# Antibody swaps at the helix and strand face of Psb28

A lone tryptophan marked one end of the binding site on the target, the photosystem II reaction center protein Psb28 from Synechocystis sp. Its helix also presented methionines and acidic side chains, flanked by a strand and the C-terminal tail.

Target sequence: AEIQFSKGVAETVVPEVRLSKSKNGQSGMAKFYFLEPTILAKESTDDITGMYLIDDEGEIITREVKGKFINGRPTAIEATVILNSQPEWDRFMRFMERYGAENGLGFSKSE

Starting antibody Fv: VH: QVQLVQSGAEVKKPGASVKVSCKASGYTFTNFYINWVRQAPGQGLEWMGDINTKTGETQYDKKFQGRVTMTRDTSISTAYMELSRLRSDDTAVYYCARSFRFVNFFFAMSVWGQGTTVTVSS VL: DIQMTQSPSFLSASVGDRVTITCRASQGIDFALAWYQQKPEKAPKRLIYAATVLSSGVPSRFSGSGSGTEFTLTISSLQPEDFATYYCQQVYSYPLTFGQGTKLEIK

Predicted structure:
Amino acid sequence: AEIQFSKGVAETVVPEVRLSKSKNGQSGMAKFYFLEPTILAKESTDDITGMYLIDDEGEIITREVKGKFINGRPTAIEATVILNSQPEWDRFMRFMERYGAENGLGFSKSE
Amino acid sequence: QVQLVQSGAEVKKPGASVKVSCKASGYTFTNFYINWVRQAPGQGLEWMGDINTKTGETQYDKKFQGRVTMTRDTSISTAYMELSRLRSDDTAVYYCARSFRFVNFFFAMSVWGQGTTVTVSS
Amino acid sequence: DIQMTQSPSFLSASVGDRVTITCRASQGIDFALAWYQQKPEKAPKRLIYAATVLSSGVPSRFSGSGSGTEFTLTISSLQPEDFATYYCQQVYSYPLTFGQGTKLEIK
């Protein structure tokens, strides 16, 4: 499982991910925060066209991708995935389990 | 493929200590917590604590605080649970199980060891 | 500590029945709830995580619902191999407590 901001270019920085889900389970949101992602490195020439969450079941796509600036330079990316149904939520959670297992998301709460 | 294999059954006298091992294979050991859960005969599951395998940091249920020590050796992908000052009511099957979590969410225990029977009798 | 209370503690049902097991948390746990199946002399097996997500290899007759404090495990058409004890577990905050279990017997 991997994350891409430009098709075919794997992002190697592991994001912080925050989840929320409505009380009735009908909708949810995931916010991804990437501090100093490799796609923003000075030597990178790849265009950011979205965020693509890719595993053996296919891909999940969002265009809600925003650059964040620190000291006038783009240093972070924030991306939002909106999940409009229980099947979409379940599909997303399967991706996160695969990605987390491979990339080490499985630790500690952030403050 | 992914598995946790525990050490064999133990018979101990009251007052002794026991150390159970849990060897991981088929995955990156330091990406997951290892939890220890016990089950007395005919009883339910009781969470004892976990260990962050990357940092070695632990959390123990207060019931076991002061008697339990959880450790790991990342070079051999193995977690350990040691319980001291054993009593007859510590007779149980002891399981290890891996878990991981996001910032604000745990995925619960996806893979369990086979269990280690510890019998405490005089 | 967050207490997890399952009901019923014991359930007898026939093959083909729809079975529902309920788990109540003593305080809100969002969707941080898992369900396990345990057969005699075997380790528990995770059935459902995040309250609703079916674990790989688990038959689709199992489903989970709920959030906050009330959660339900449903078996839509009970099979003979579903004879087991079922546990819920909250994974919202330490200690990561289990429910007391529900023993399901097939008539």

All structures and effects on binding were computed from a model's assessment of the interface, and none was measured. Binder residues are labelled VH or VL and numbered sequentially along each chain; residues without a chain label belong to the target.

In the starting design, the third VH loop (CDR-H3) covered Val17 and Leu19 on the strand and Met93 and Met96 on the helix. VL Phe31 lay against Trp89, while VL Arg46 and VL Tyr49 engaged Glu97.

## Trial 1: VH T30M, V103L, F107L and VL V53K

Together, these swaps made the design far less likely to bind, by the model. VH Phe107 had rested on Met93, Met96 and Glu97, and VL Val53 on Asp90 and Met93. Disturbing this helix cover may have been costly, but the variant could not be placed reliably, leaving its contacts unknown.

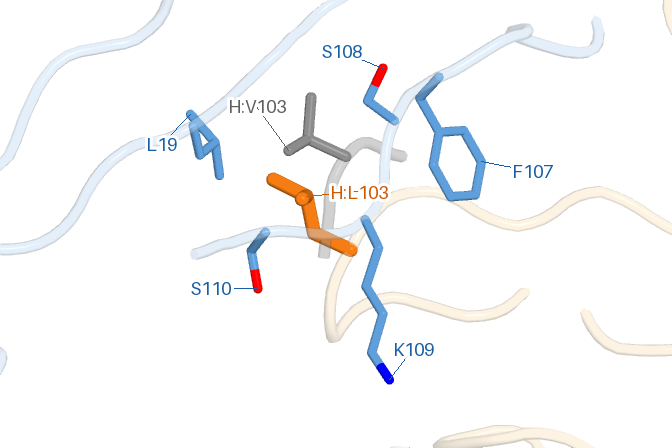
VH V103L near target Leu19 and Phe107 to Ser110, with the old binder overlaid on the new pose, the old side chain gray, the new one orange and target residues blue. These views use one predicted model apiece and draw its polar contacts as dashes; the text counts only contacts that most of the models share.

## Trial 2: VH N31Q, F32I, F107R and VL V53K

Predicted binding was greatly reduced from the starting design, and no dependable pose emerged. VH Asn31 and VH Phe32 had both contacted Ala101. The other swaps put positive charges where nonpolar side chains had covered Met93, a plausible mismatch that this combination could not isolate.

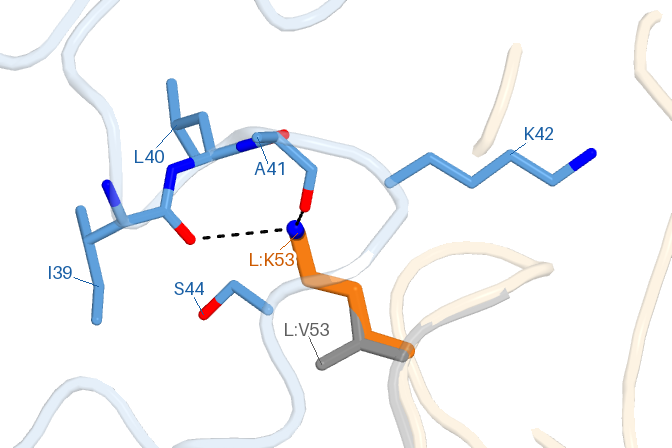
VL V53K with target Ile39 to Lys42 and Ser44, the old binder overlaid on the new pose.

## Trial 3: VH N52F

This single swap was predicted to boost binding and became the running best. VH Asn52 had touched target Phe107, whereas the new ring lay against Gly106 and Ser108. VH Phe32 also gained contact with Asn103 and Gly104, and VH Asn31 exchanged its hydrogen bond to Ala101 for one to Leu105. The larger side chain may have helped seat the tail.

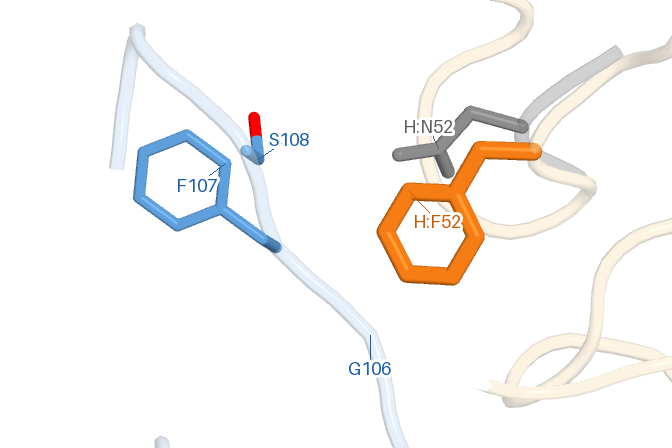
VH N52F beside target Gly106, Phe107 and Ser108, the old binder overlaid on the new pose.

## Trial 4: VH T53S, V103Y and VL A32S

Predicted affinity was lower than for the running best. VH Tyr103 formed hydrogen bonds to Glu16 and Arg18 but gave up the valine's backbone pairing with Val17, and VH Phe32 lost its recently gained contacts. Neither serine held the target steadily, so the cost could have come from the rearrangement or from indirect effects on loop shape.

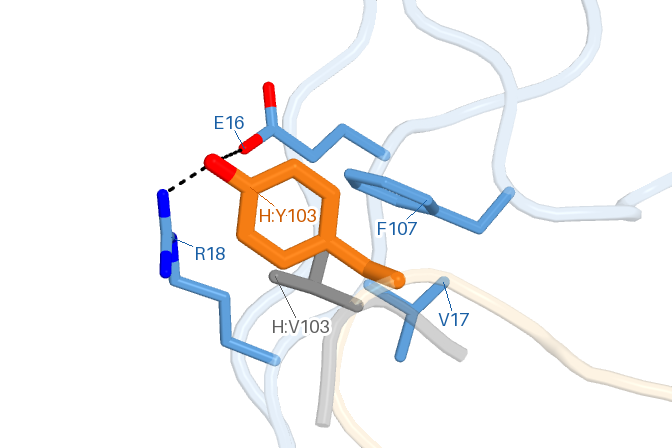
VH V103Y with target Glu16, Val17, Arg18 and Phe107.

## Trial 5: VH R101Y, F102M, V103E and F105Y

The predicted effect of these swaps was negative. VH Glu103 made a salt bridge with Arg18 but sat near the like charge of Glu16, and the backbone bond to Val17 disappeared. VH Met102 no longer reached Met93, nor VH Tyr105 Leu19. Repulsion and thinner nonpolar cover may have outweighed the new tail contacts of VH Tyr101.

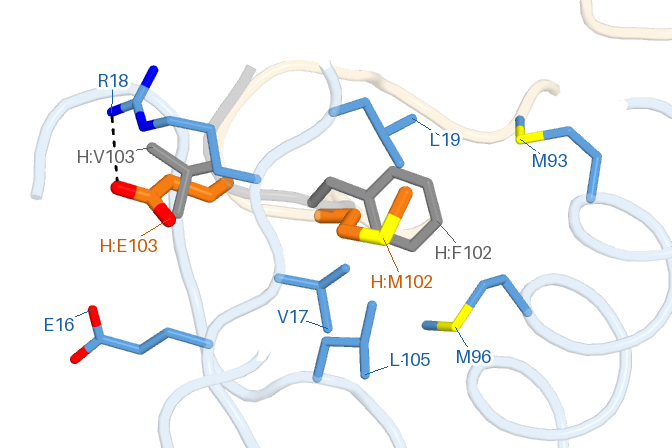
VH F102M and V103E among target Glu16 to Leu19, Met93, Met96 and Leu105.

## Trial 6: VH F100R, R101W, F107R and VL T52S

This set was predicted to diminish binding sharply. The model found no trustworthy placement for it. Both replaced phenylalanines had lain against the helix, including Glu97. Arginine might seem a natural partner for that acid, but the rings had also covered Met93, Met96 and Leu105, which probably suited charged groups poorly.

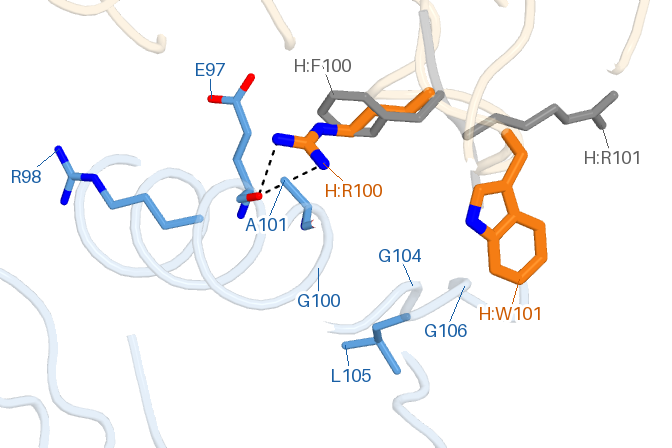
VH F100R and R101W near target Glu97, Gly100, Ala101 and Leu105, the old binder overlaid on the new pose.

## Trial 7: VH F100L, F102M and V103Y

Predicted binding was slightly improved, and all three swaps entered the running best. VH Leu100 kept Glu97, Gly100 and Leu105 covered, while flexible VH Met102 spanned Val17, Leu19, Met93 and Met96. VH Tyr103 hydrogen-bonded to Arg18, and VL Tyr49 regained its bond to Glu97. VH F102M and V103Y had each appeared in a losing set, suggesting that the accompanying swaps mattered.

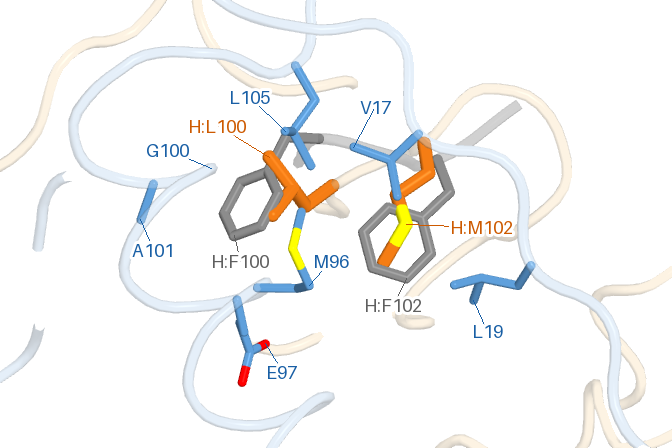
VH F102M and F100L with target Val17, Leu19, Met96, Glu97 and Leu105.

## Trial 8: VH T55S

The swap left predicted binding essentially unchanged and was not kept. VH Ser55 formed a hydrogen bond to Ser110, where the threonine had lacked a steady partner. Such a bond may add little when water competes for it, and VH Arg101 also moved near the like charge of Lys109.

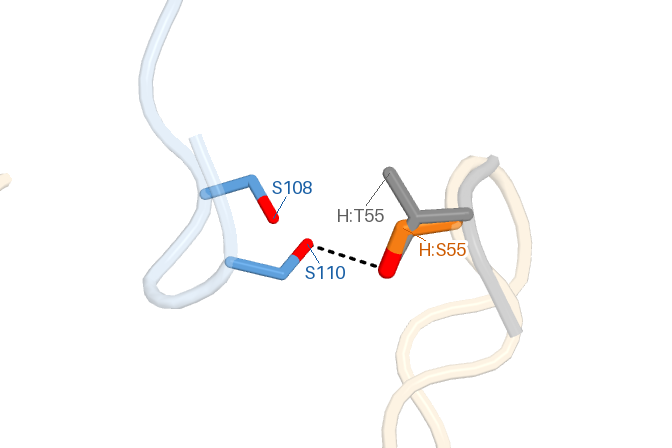
VH T55S beside target Ser108 and Ser110.

## Trial 9: VH T53S, T55S and VL A32S

With these serines, predicted affinity stayed about level, and the running best stood. Only VH Ser55 reached the target, this time bonding to Ser108. VL Phe31 lost contact with Leu19 and Trp89, so small gains and losses may have cancelled.

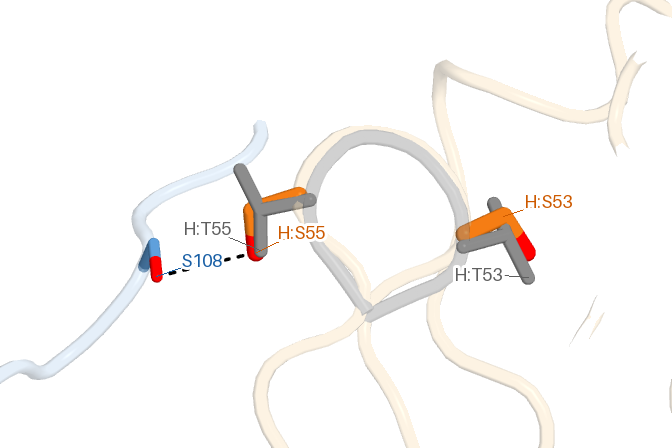
VH T55S and T53S with target Ser108.

## Trial 10: VL D30E, F31M, T52N and V53E

The model rated this variant less likely to bind. VL Met31 preserved the ring's contacts, but VL Asn52 traded a hydrogen bond to Asp90 for one to Lys21. VL Glu53 bonded to Gln86 and Trp89 while bringing negative charge close to Asp90. That repulsion, with the loss of the bond from VL Tyr49 to Glu97, offered a possible explanation.

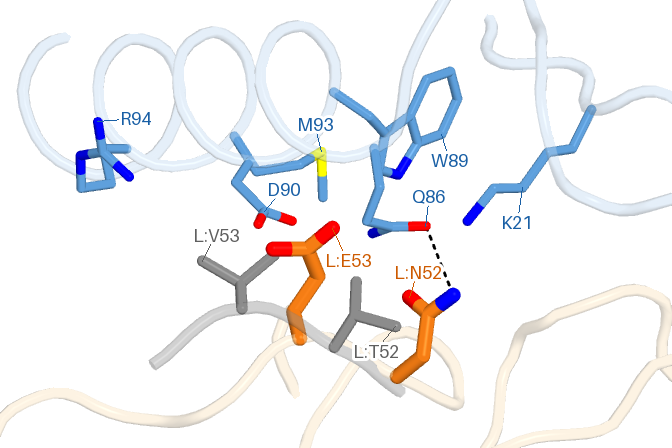
VL V53E and T52N near target Lys21, Gln86, Trp89, Asp90 and Met93.

## Trial 11: VH F52N, E57N and VL I29V

The predicted effect was roughly neutral, and the swaps were set aside. The VH Phe52 contacts with target Phe107 and Ser108 gave way to hydrogen bonds from VH Asn52 and VH Tyr33 to the terminal Glu111. VL Val29 had no steady partner. The tail apparently accepted either aromatic or polar contacts.

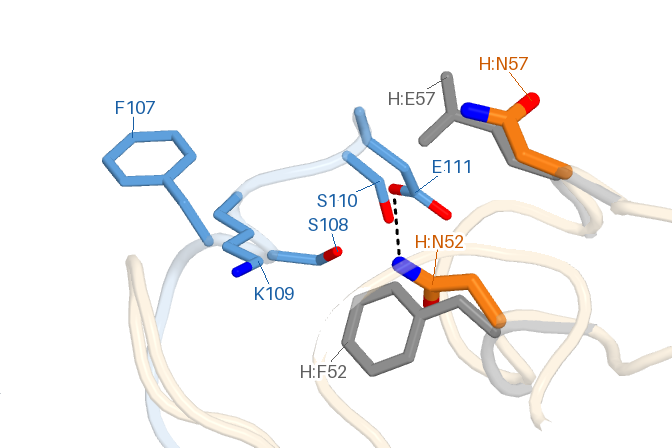
VH F52N and E57N along target Phe107 to Glu111.

## Trial 12: VH T55S, E57N, Y103G and VL I29V

By the model, this design was about as likely to bind as the running best, which was retained. VH Gly103 gave up the tyrosine's hold on Glu16 and Arg18. Meanwhile, VH Asn57 bonded to the Glu111 backbone and VH Arg101 formed a salt bridge with the same residue, perhaps compensating.

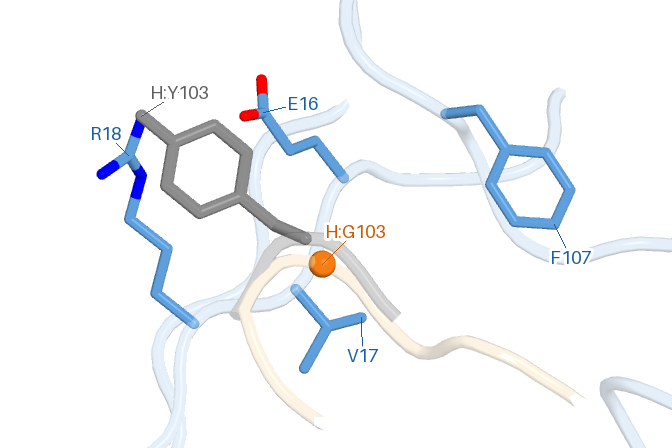
VH Y103G with target Glu16, Val17, Arg18 and Phe107.

## Trial 13: VH M102F and VL F31I, Y49N

These swaps lowered predicted affinity. VH Phe102 still occupied the nonpolar patch, but VL Ile31 lost Leu19 and Trp89, and VL Asn49 failed to reach Glu97. Removing the VL aromatic rings was the likelier cause, and a new salt bridge from VH Asp50 to Lys109 did not rescue the design.

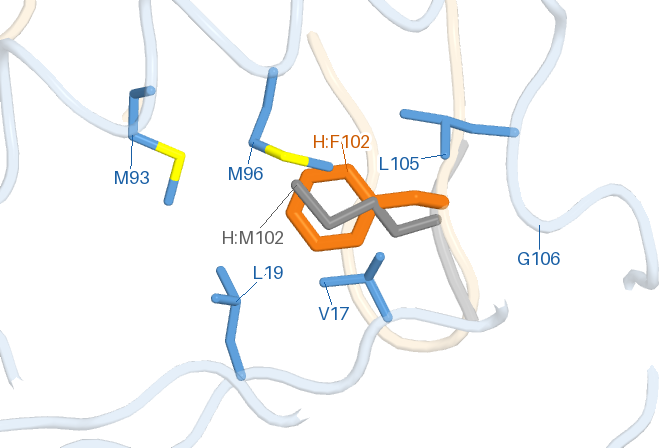
VH M102F among target Val17, Leu19, Met93, Met96 and Leu105.

## Trial 14: VH L100F, R101K and Y103T

Predicted binding was about the same, so nothing was carried forward. VH Phe100 added contact with Ala101, and VH Lys101 and VH Thr103 paired with the backbones of Leu105 and Val17, respectively. Hydrogen bonds to Arg18 and Glu97 were lost, suggesting an even exchange.

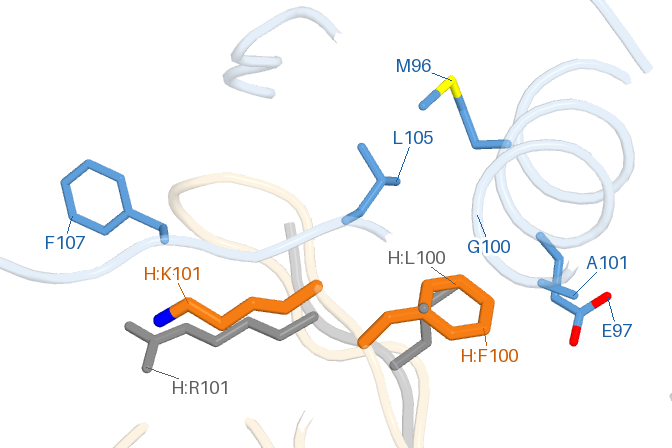
VH L100F and R101K near target Glu97, Gly100, Ala101, Leu105 and Phe107.

## Trial 15: VH N31Y, E57Q and VL T52Y

A slightly negative effect was predicted for this set. VH Tyr31 lay along Glu102 to Gly104 without the asparagine's bond to Ala101. VL Tyr52 still touched Gln86 but lost the threonine's bonds to Gln86 and Asp90. Added bulk seemed an imperfect substitute for short, well-placed polar groups.

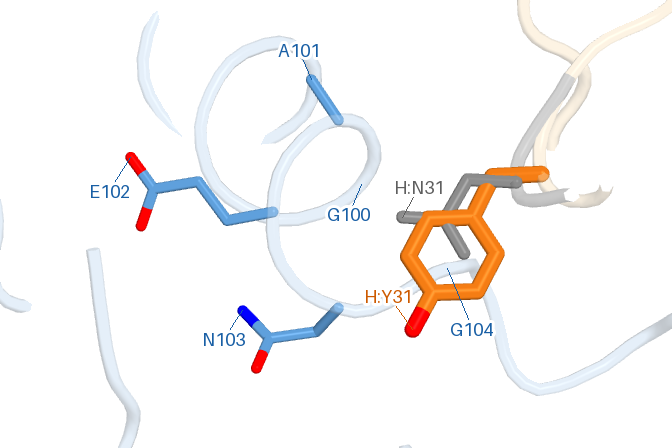
VH N31Y beside target Gly100 to Gly104.

## Trial 16: VH F52N, T55S, E57N and F106N

Predicted affinity was higher, and this combination became the running best. VH Asn52 left the ring's former partners, target Phe107 and Ser108, and joined VH Tyr33 in hydrogen-bonding to Glu111. VH Tyr103 gained backbone pairing with Lys109.

Similar Glu111 contacts had brought no gain in trial 11, so they were not a full explanation. VH F106N was the only previously untried swap, but neither residue there contacted the target steadily. An indirect effect on CDR-H3 was possible, though not isolated.

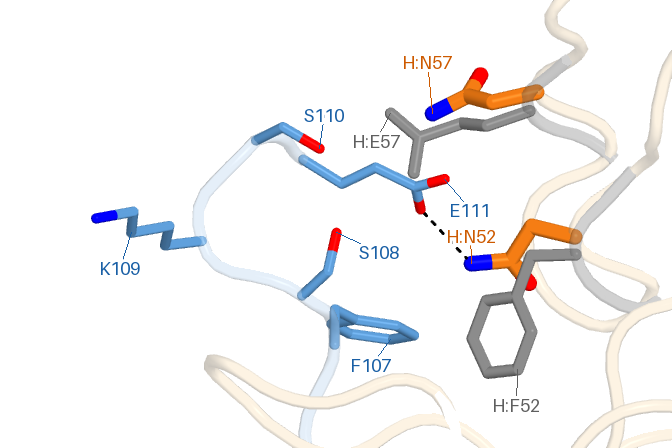
VH F52N and E57N with target Phe107 to Glu111.

## Trial 17: VH N57E, L100F, M102F and Y103L

The predicted effect was strongly negative. VH Glu57 placed its charge near Glu111, which lost its bonds to VH Tyr33 and VH Asn52, and VH Leu103 lacked the pairing with Lys109. Repulsion may have helped dislodge the tail. However, earlier running bests had carried VH Glu57, so any penalty probably depended on the tail's arrangement.

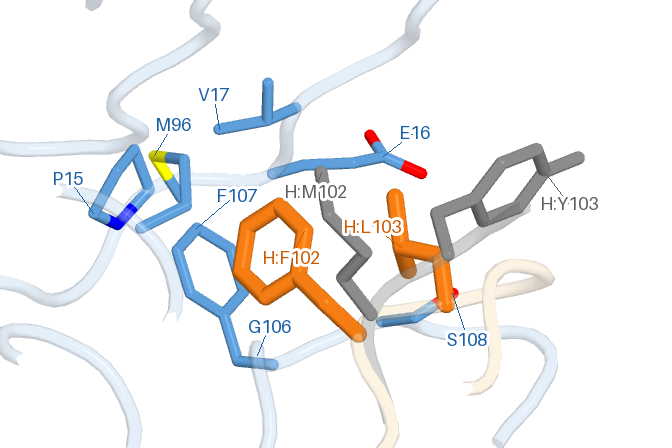
VH Y103L and M102F near target Glu16, Val17, Met96 and Gly106.

## Trial 18: VH N104A

This swap alone reduced predicted binding. VH Asn104 had rested against Arg18 and hydrogen-bonded to the Leu19 backbone, whereas alanine made no lasting contact. The Glu111 bonds also disappeared, suggesting that the amide both anchored CDR-H3 to the strand and supported the wider interface.

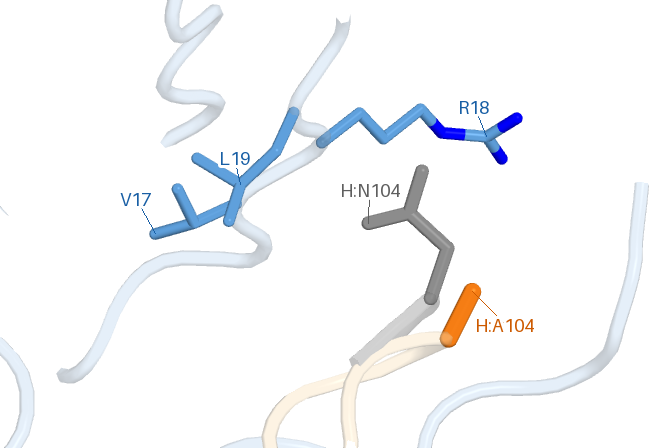
VH N104A beside target Val17, Arg18 and Leu19.

## Final design

The best design overall came from trial 16 and was far more likely to bind than the start, by the model, with a confidently predicted interface. It carried VH T55S, E57N, F100L, F102M, V103Y and F106N. VH position 52 had returned to asparagine, and VL was unchanged.

Final sequence: VH: QVQLVQSGAEVKKPGASVKVSCKASGYTFTNFYINWVRQAPGQGLEWMGDINTKSGNTQYDKKFQGRVTMTRDTSISTAYMELSRLRSDDTAVYYCARSLRMYNFNFAMSVWGQGTTVTVSS VL: DIQMTQSPSFLSASVGDRVTITCRASQGIDFALAWYQQKPEKAPKRLIYAATVLSSGVPSRFSGSGSGTEFTLTISSLQPEDFATYYCQQVYSYPLTFGQGTKLEIK

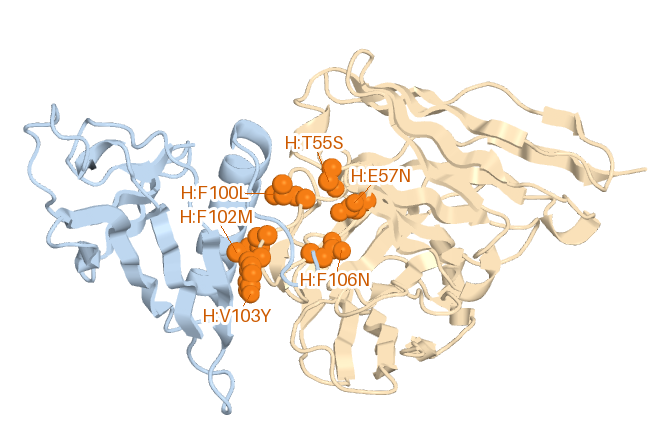
The final complex, with the target pale blue, the binder pale orange and side chains differing from the start as orange spheres.

## What the predictions favored

At the center, the predictions favored nonpolar side chains over Val17, Leu19, Met93, Met96 and Leu105, supplied by VH Leu100, VH Met102, VH Phe105 and VH Phe107. The strand called for an amide at VH 104, the preference most directly tested. VH 103 was more permissive, accepting tyrosine, threonine or glycine in suitable combinations.

Along the helix, the favored arrangement kept aromatic VL Phe31 against Trp89, VL Arg46 and VL Tyr49 at Glu97, and small VL Thr52 and VL Val53 beside Asp90. The tail adopted several arrangements; in the best design, neutral VH Tyr33 and VH Asn52 hydrogen-bonded to Glu111.

The predictions disfavored removing the VH 104 amide, replacing the VL aromatics, and placing acids beside Glu16, Asp90 or Glu111. Every variant that replaced VH Phe107 also lacked a reliable pose. Apart from VH N104A, these cautions came from grouped swaps, so the contribution of each position remained an inference.